# Mutating a minibinder against dephospho-CoA kinase

The target is dephospho-CoA kinase from Aquificota, the enzyme that performs the last step of coenzyme A synthesis. Its site is a broad surface of helices, loops and strands, mixing hydrophobic and charged side chains. The binder is a three-helix miniprotein of 77 residues.

Target sequence: MLKVGLTGSIGTGKTTVLNLFKELGAYVISADQIVHRLLKRKDIKEKIKKEFGNVFTSEGEVDRKKLAQIVFKDEKKRKKLESIIHPEVFKELENFFKKVGEKDPDAVAVAEIPLMIETGSYKNYDLIIVVYAPEEIQIERLKKKGMKEEEILRRIRSQMPIEEKVKYADIVIKNTGSINRLKKEVENVYKKLKNLSGSC

Starting binder sequence: SDADDEALIMSLFALRVFLYALSNINGSEEDLRLLRRLKRELAAAFDEAERTTSVGRRQARRRRAVRRELFGPGAAQ

Predicted structure:
């Protein structure tokens, strides 16, 4: 099994590339999607309500802003939230790699993981792919999704610049053109990954 | 044991995913300062796990071998 780390920055199209790998036959997992699903589970919401009280929207979903305000200021509360979320994320990731490795020893497994480069966790993967788009394209895409420019700039500044991230990449996938061009590039990359998974 | 080492590494990995989910919620200067500190602490934990665990050292060797095959013997630039 070849373990591939996939990363990029906000607005580079990481999820699109991850889905294209899945369509080609890669086994894929997204850490952001795991956390998103966990925060919607009734048992997780109950644990969060018990430990943090009213951190919910009027619709009954976890209010991430209210929750963040508590846990950024209080280390004990932060560790409590970790104890609720962390075992479930760990379990899903462990089960994914175990099942893939058992079913297909020559699999390409692609994990989309935020902050992979900034935290040094890229070292836990066989290869690193960075999905690239210039900052101006990132900003343009996020504006089209309704995000205010001030918030876009704050989020971009909270991450390593994409031009720096590509220096850590073994493979760069450029997402600056049409979807058809992106599909062809992802196909070519996937063929390389399959050859590596078969020979390693 | 290899199972214990892998559990530690995956535990650090799950924690980073959690911090990333939180970082997308707020953009205040105080929040960004805290996030940078937590990222640095996690980076130190991952570096230590790589050095001190058999799984971490094995993964580092495997990563070098895979890169060598992708780029050839001189591609460690």

All structures and binding changes here are computed by a model rather than measured. Each candidate carries one mutation in the parent sequence, meaning the best binder design so far.

## 1. R63K

How is binding expected to change with R63K, in the third helix, where the arginine lies against target Y122 and K123?

It is likely impaired, so R63 stays. Lysine only grazes those residues, and binder R67 loses its packing against target D170. Positive charge alone seems insufficient here.

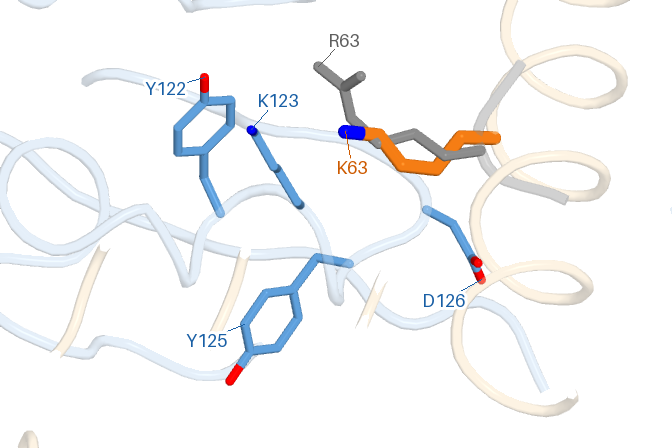
R63K near target Y122 and K123, with the old side chain gray, the new one orange and target residues blue. Here and below, any dashes link polar atoms that lie close in one sampled model; the text goes by what most predictions agree on, which may be fewer bonds.

## 2. R62P

Is R62P predicted to bind more tightly or more loosely, given that the arginine forms a salt bridge with target D126 and a hydrogen bond to the backbone of target M1?

Far more loosely, the model predicts, and R62 stays. No reliable pose emerges. Proline can make neither interaction and probably disrupts the third helix too.

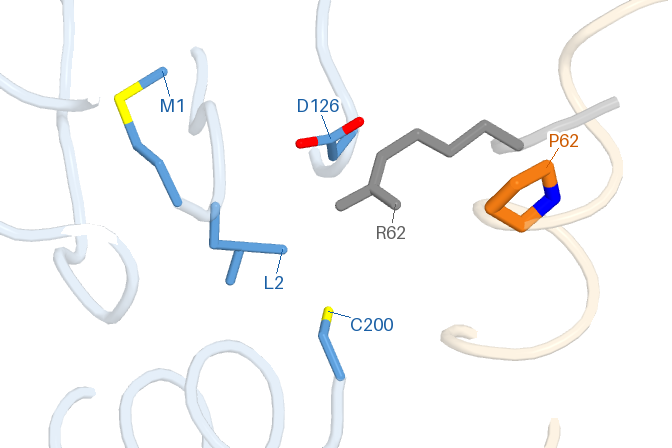
R62P with target M1, L2, D126 and C200.

## 3. Q59S

Is Q59S expected to out-bind the parent sequence, whose glutamine hydrogen-bonds to target K3 and D126 and touches N124?

No, it is predicted to fall short, so Q59 remains. The model cannot place this candidate with confidence, but serine may be too short to reach the same partners.

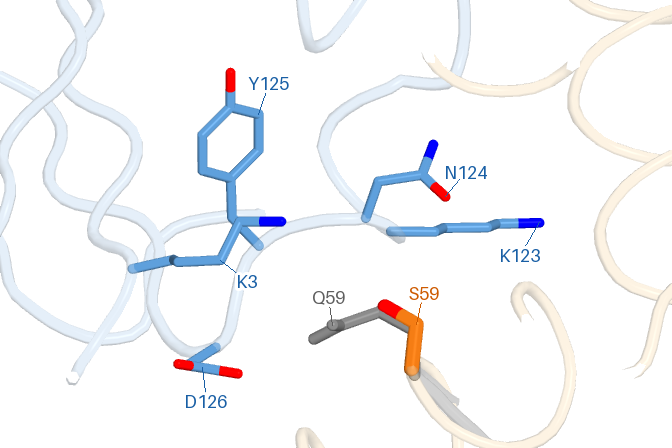
Q59S with target K3, N124 and D126.

## 4. F13E

Does F13E damage the interface, where this first-helix phenylalanine rests against target Y125?

No, it is expected to benefit binding, and E13 is carried forward. Glutamate keeps the Y125 contact. Elsewhere, binder F46 meets target T119, and binder Q59 loses its bond to target K3. A polar side chain may better suit nearby target S121 and N124, though the contacts do not settle this.

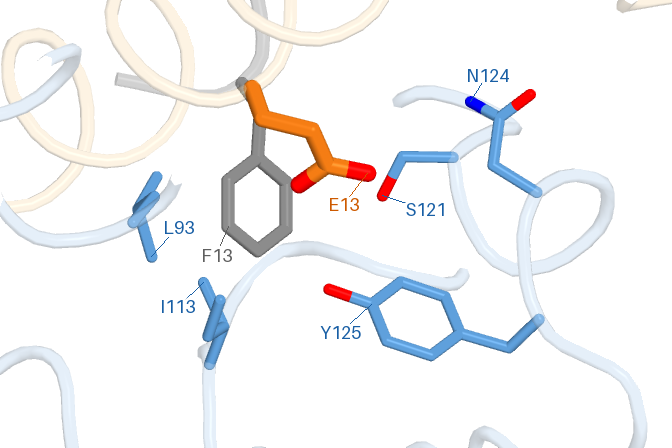
F13E with target S121, N124 and Y125.

## 5. N24L

What is the expected effect of N24L, near the end of the first helix, where the asparagine only brushes target R155?

Predicted binding is improved, and L24 joins the parent sequence. Leucine makes only glancing contact with target R64 and R155, which explains little. Its greater preference for helices may help.

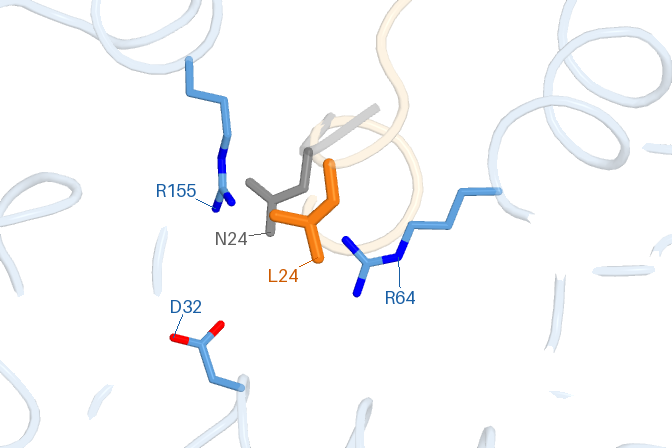
N24L with target D32, R64 and R155.

## 6. K39F

Does K39F tighten or loosen modelled binding, where this second-helix lysine lies along target L115 and T119?

Neither; it is predicted to bind about as well, so K39 stays. Phenylalanine touches the same residues, suggesting that lysine's hydrocarbon stem already supplies the useful packing.

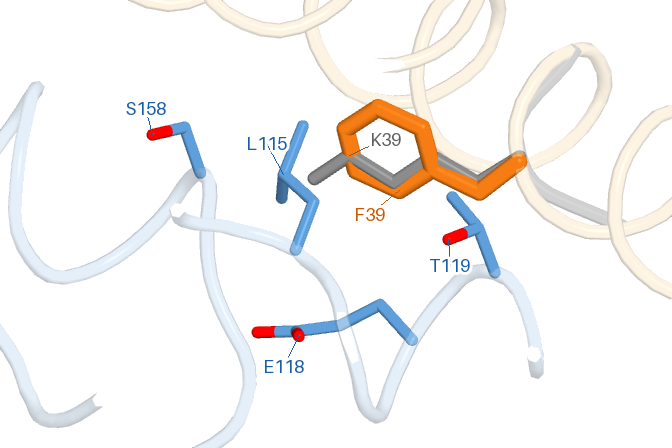
K39F with target L115, E118 and T119.

## 7. N26V

Can N26V be expected to out-bind the parent sequence, in which this loop asparagine hydrogen-bonds to target E151 and contacts R154?

Yes, the model predicts that it does, and V26 is kept. Valine meets a different partner, target F72, while binder L35 loses contact with that ring. A nonpolar contact here may be worth more than a hydrogen bond that competes with water.

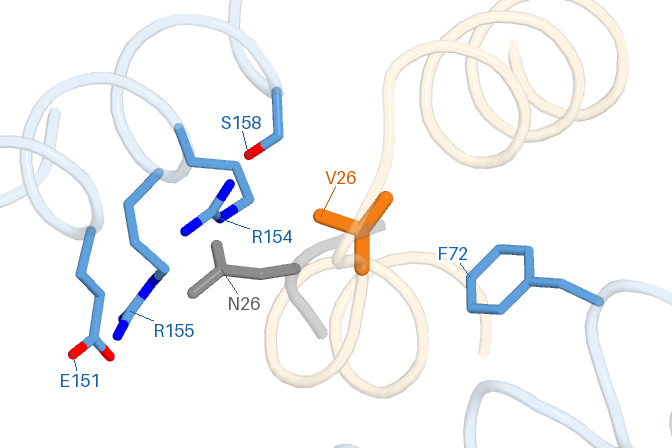
N26V with target F72, E151 and R154.

## 8. E13L

Does E13L harm the interface, where the glutamate sits against target Y125?

Yes, predicted binding suffers, and E13 stays. Leucine merely skims target L93, S121, N124 and Y125, and binder R16 and K39 lose their packing against target T119. With both leucine and phenylalanine behind glutamate, the position appears to prefer polarity.

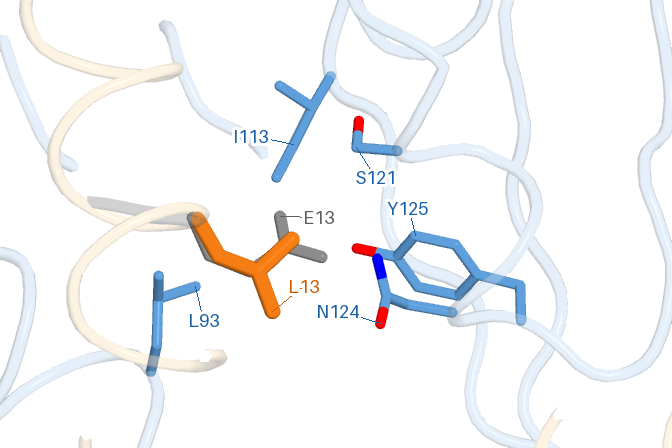
E13L with target L93, S121, N124 and Y125.

## 9. A21V

How should A21V compare with the parent sequence, whose first-helix alanine touches target V35?

Predicted binding is comparable, so A21 remains. Valine touches the same residue and finds no further partner, so its extra bulk seems tolerated but unrewarded.

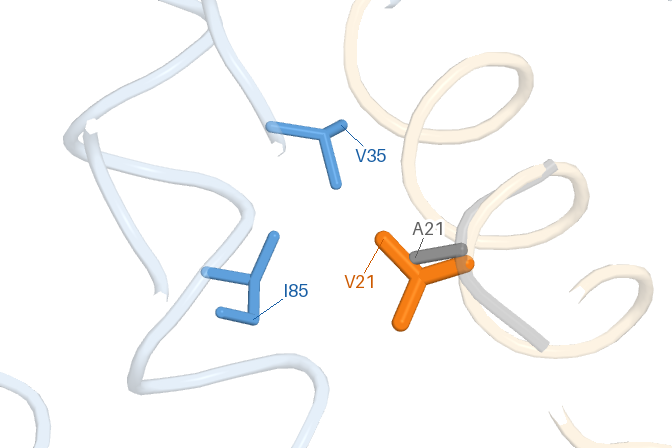
A21V with target V35 and I85.

## 10. R16W

Is computed binding tighter or looser with R16W, where the first-helix arginine contacts target I113, L115, M116 and T119 and hydrogen-bonds to S121?

Looser, by prediction, and the mutation is dropped. Tryptophan keeps much of the packing and bonds to the backbone of target P114, but loses M116 and the S121 bond. Its large, rigid ring may fit this partly polar patch poorly.

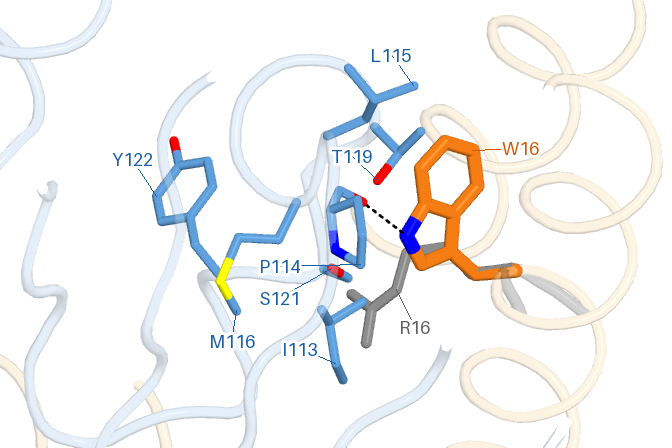
R16W with target I113, P114, L115, T119 and S121.

## 11. F18M

Is F18M expected to out-bind the parent sequence, whose first-helix phenylalanine nestles against target R78, L81, E82 and I85?

No, it is predicted to fall far short, and F18 stays. Methionine retains the other partners but loses R78. Binder L22 also loses target R78, and binder V26 loses target F72. The broad ring probably seats the binder against this target helix better than a flexible chain does.

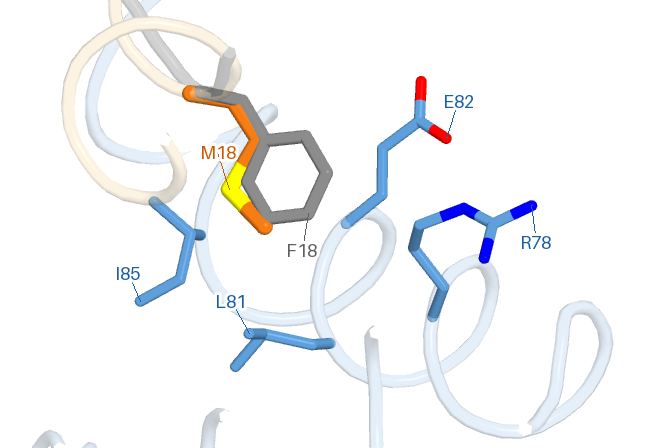
F18M with target R78, L81, E82 and I85.

## 12. R63D

Does R63D damage the interface, where the arginine now touches target K123 and forms a salt bridge with target D170?

Yes, predicted binding suffers greatly, and R63 is retained. There is no trustworthy pose to inspect, but aspartate could repel D170. That would fit the milder loss with lysine, which preserves the charge.

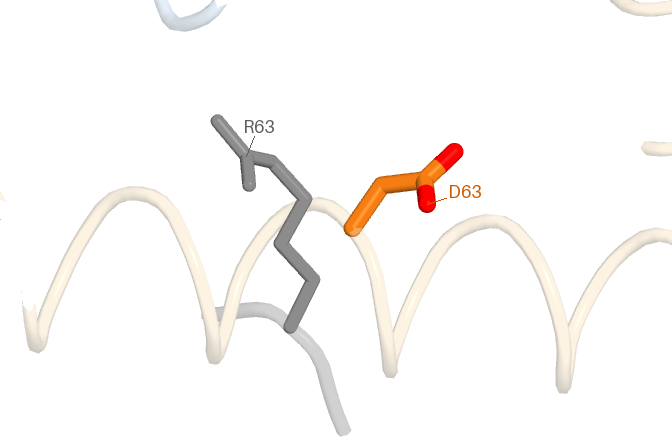
R63D, with the old binder laid onto the new pose.

## 13. E13H

What outcome is expected for E13H, which replaces the glutamate beside target Y125?

Binding is predicted to be comparable, so E13 stays. Histidine keeps the Y125 contact and hydrogen-bonds to target N124, while binder R16 gains hydrogen bonds of its own. These bring no net advantage, but the tie supports a preference for polar residues that does not require negative charge.

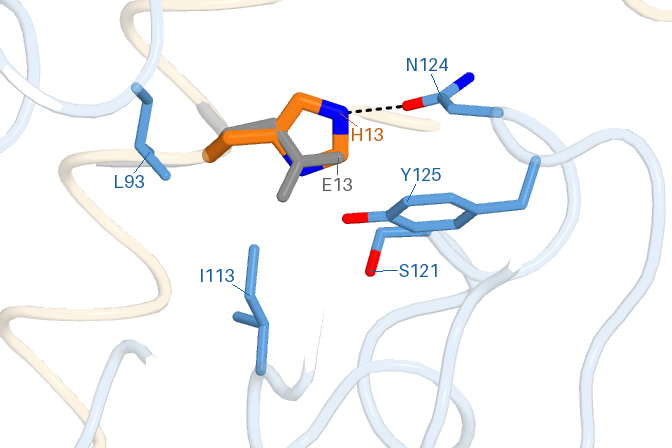
E13H with target N124 and Y125.

## 14. D31I

Is D31I predicted to bind more tightly or more loosely than the parent sequence, whose second-helix aspartate adjoins target F72?

Much more loosely, according to the model, so D31 remains. Isoleucine still touches F72, but binder I25 and V26 both lose it. The branched side chain may displace its neighbours from the ring, or aspartate may help shape the start of this helix.

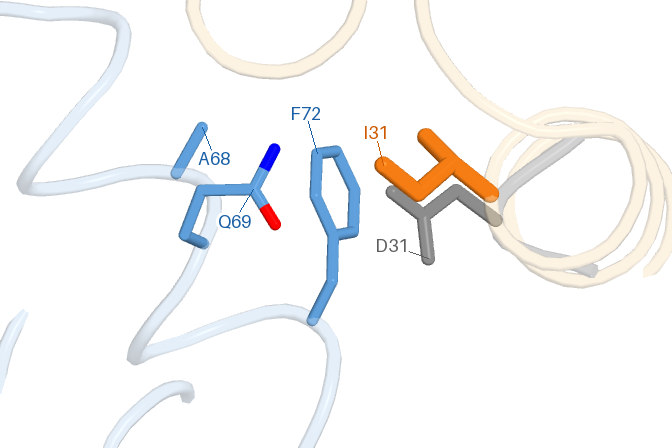
D31I with target A68, Q69 and F72.

## 15. I25M

Can I25M be expected to out-bind the parent sequence, where the isoleucine ending the first helix meets target R64, L67, A68 and F72?

No, the prediction is a tie, and I25 stays. Methionine keeps only R64 and L67, which suggests that this position's contacts with A68 and F72 are dispensable on their own.

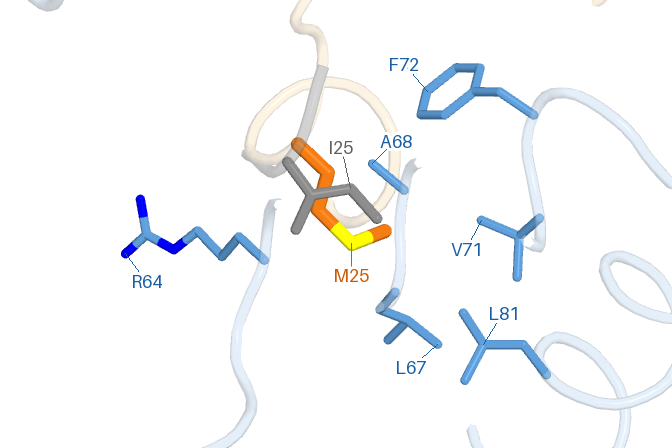
I25M with target R64, L67, A68 and F72.

## 16. R16T

Does R16T hurt the interface, where the arginine spans target I113, L115, M116 and T119 and hydrogen-bonds to S121?

No, binding is predicted to benefit, and T16 is adopted. Threonine fits against target L115, T119 and S121, with a hydrogen bond to T119. Binder E13 now bonds to target S121, and binder K39 forms a salt bridge with target E118. A small polar residue may leave its neighbours room that arginine and tryptophan do not.

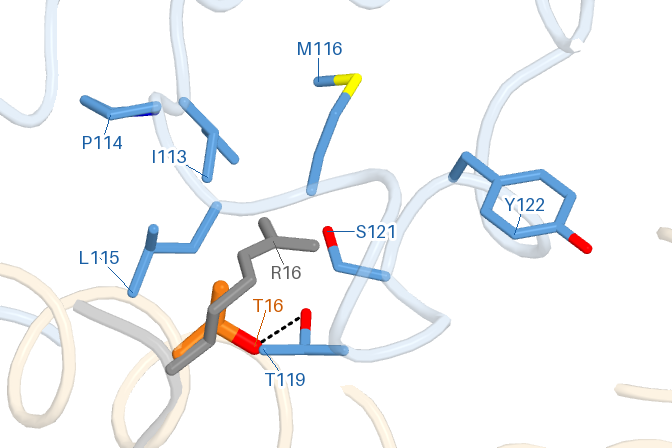
R16T with target L115, T119 and S121.

## 17. K39Y

What is expected of K39Y, where the lysine contacts target L115 and T119, pairs with E118 and hydrogen-bonds to the backbone of S158?

Modelled binding is comparable, so K39 stays. Tyrosine preserves the packing and the backbone bond but gives up the salt bridge. As with phenylalanine, covering this surface seems to matter more than charge.

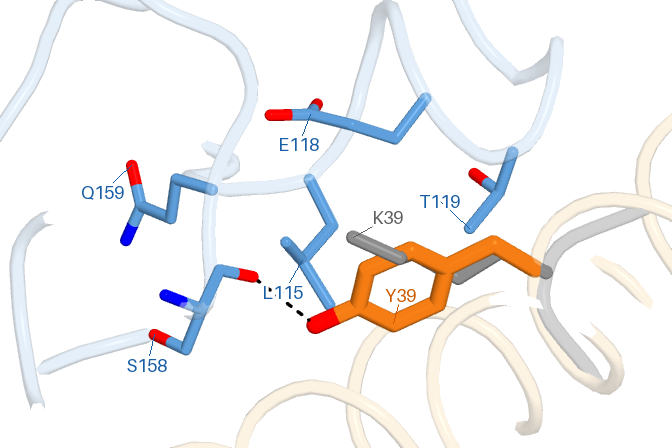
K39Y with target L115, E118, T119 and S158.

## Which design comes out ahead?

Candidate 16, carrying F13E, R16T, N24L and N26V, is the best overall. It is predicted to bind far better than the start, and its interface is modelled with confidence.

Final binder sequence: SDADDEALIMSLEALTVFLYALSLIVGSEEDLRLLRRLKRELAAAFDEAERTTSVGRRQARRRRAVRRELFGPGAAQ

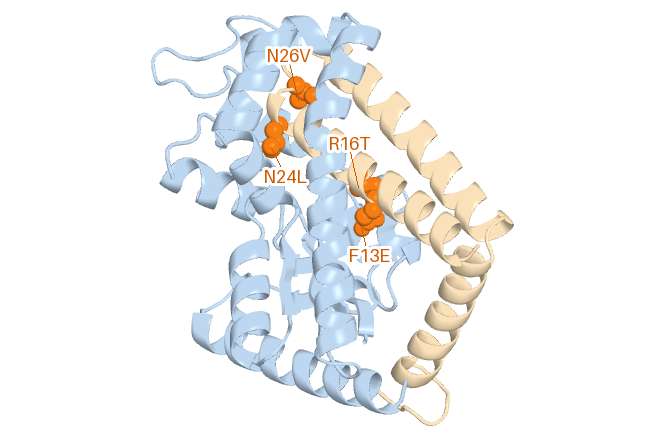
The final complex, with the target pale blue, the binder pale orange and the side chains that differ from the start as orange spheres.

## What does this target want from a binder?

On the binder's first helix, the predictions favor aromatic F18 against target R78, L81, E82 and I85. They also favor a polar glutamate or histidine at binder position 13, a small threonine at 16 beside target T119, and leucine over asparagine at 24. Around target F72, they prefer nonpolar V26 in the binder's loop, with binder D31 retained.

On the third helix, they favor long polar side chains: binder Q59 and R62 reaching target D126, and arginine at binder position 63, although its contacts vary between models. Binder M10, A14, Y20, F46, V66 and L70 supply further packing but are untested.

Binder positions 21, 25 and 39 accept the replacements tried without predicted gain. The changes most worth avoiding are methionine at 18, isoleucine at 31, proline at 62 and aspartate at 63. Hydrophobic residues at 13, tryptophan at 16, serine at 59 and lysine at 63 carry smaller but clear predicted costs.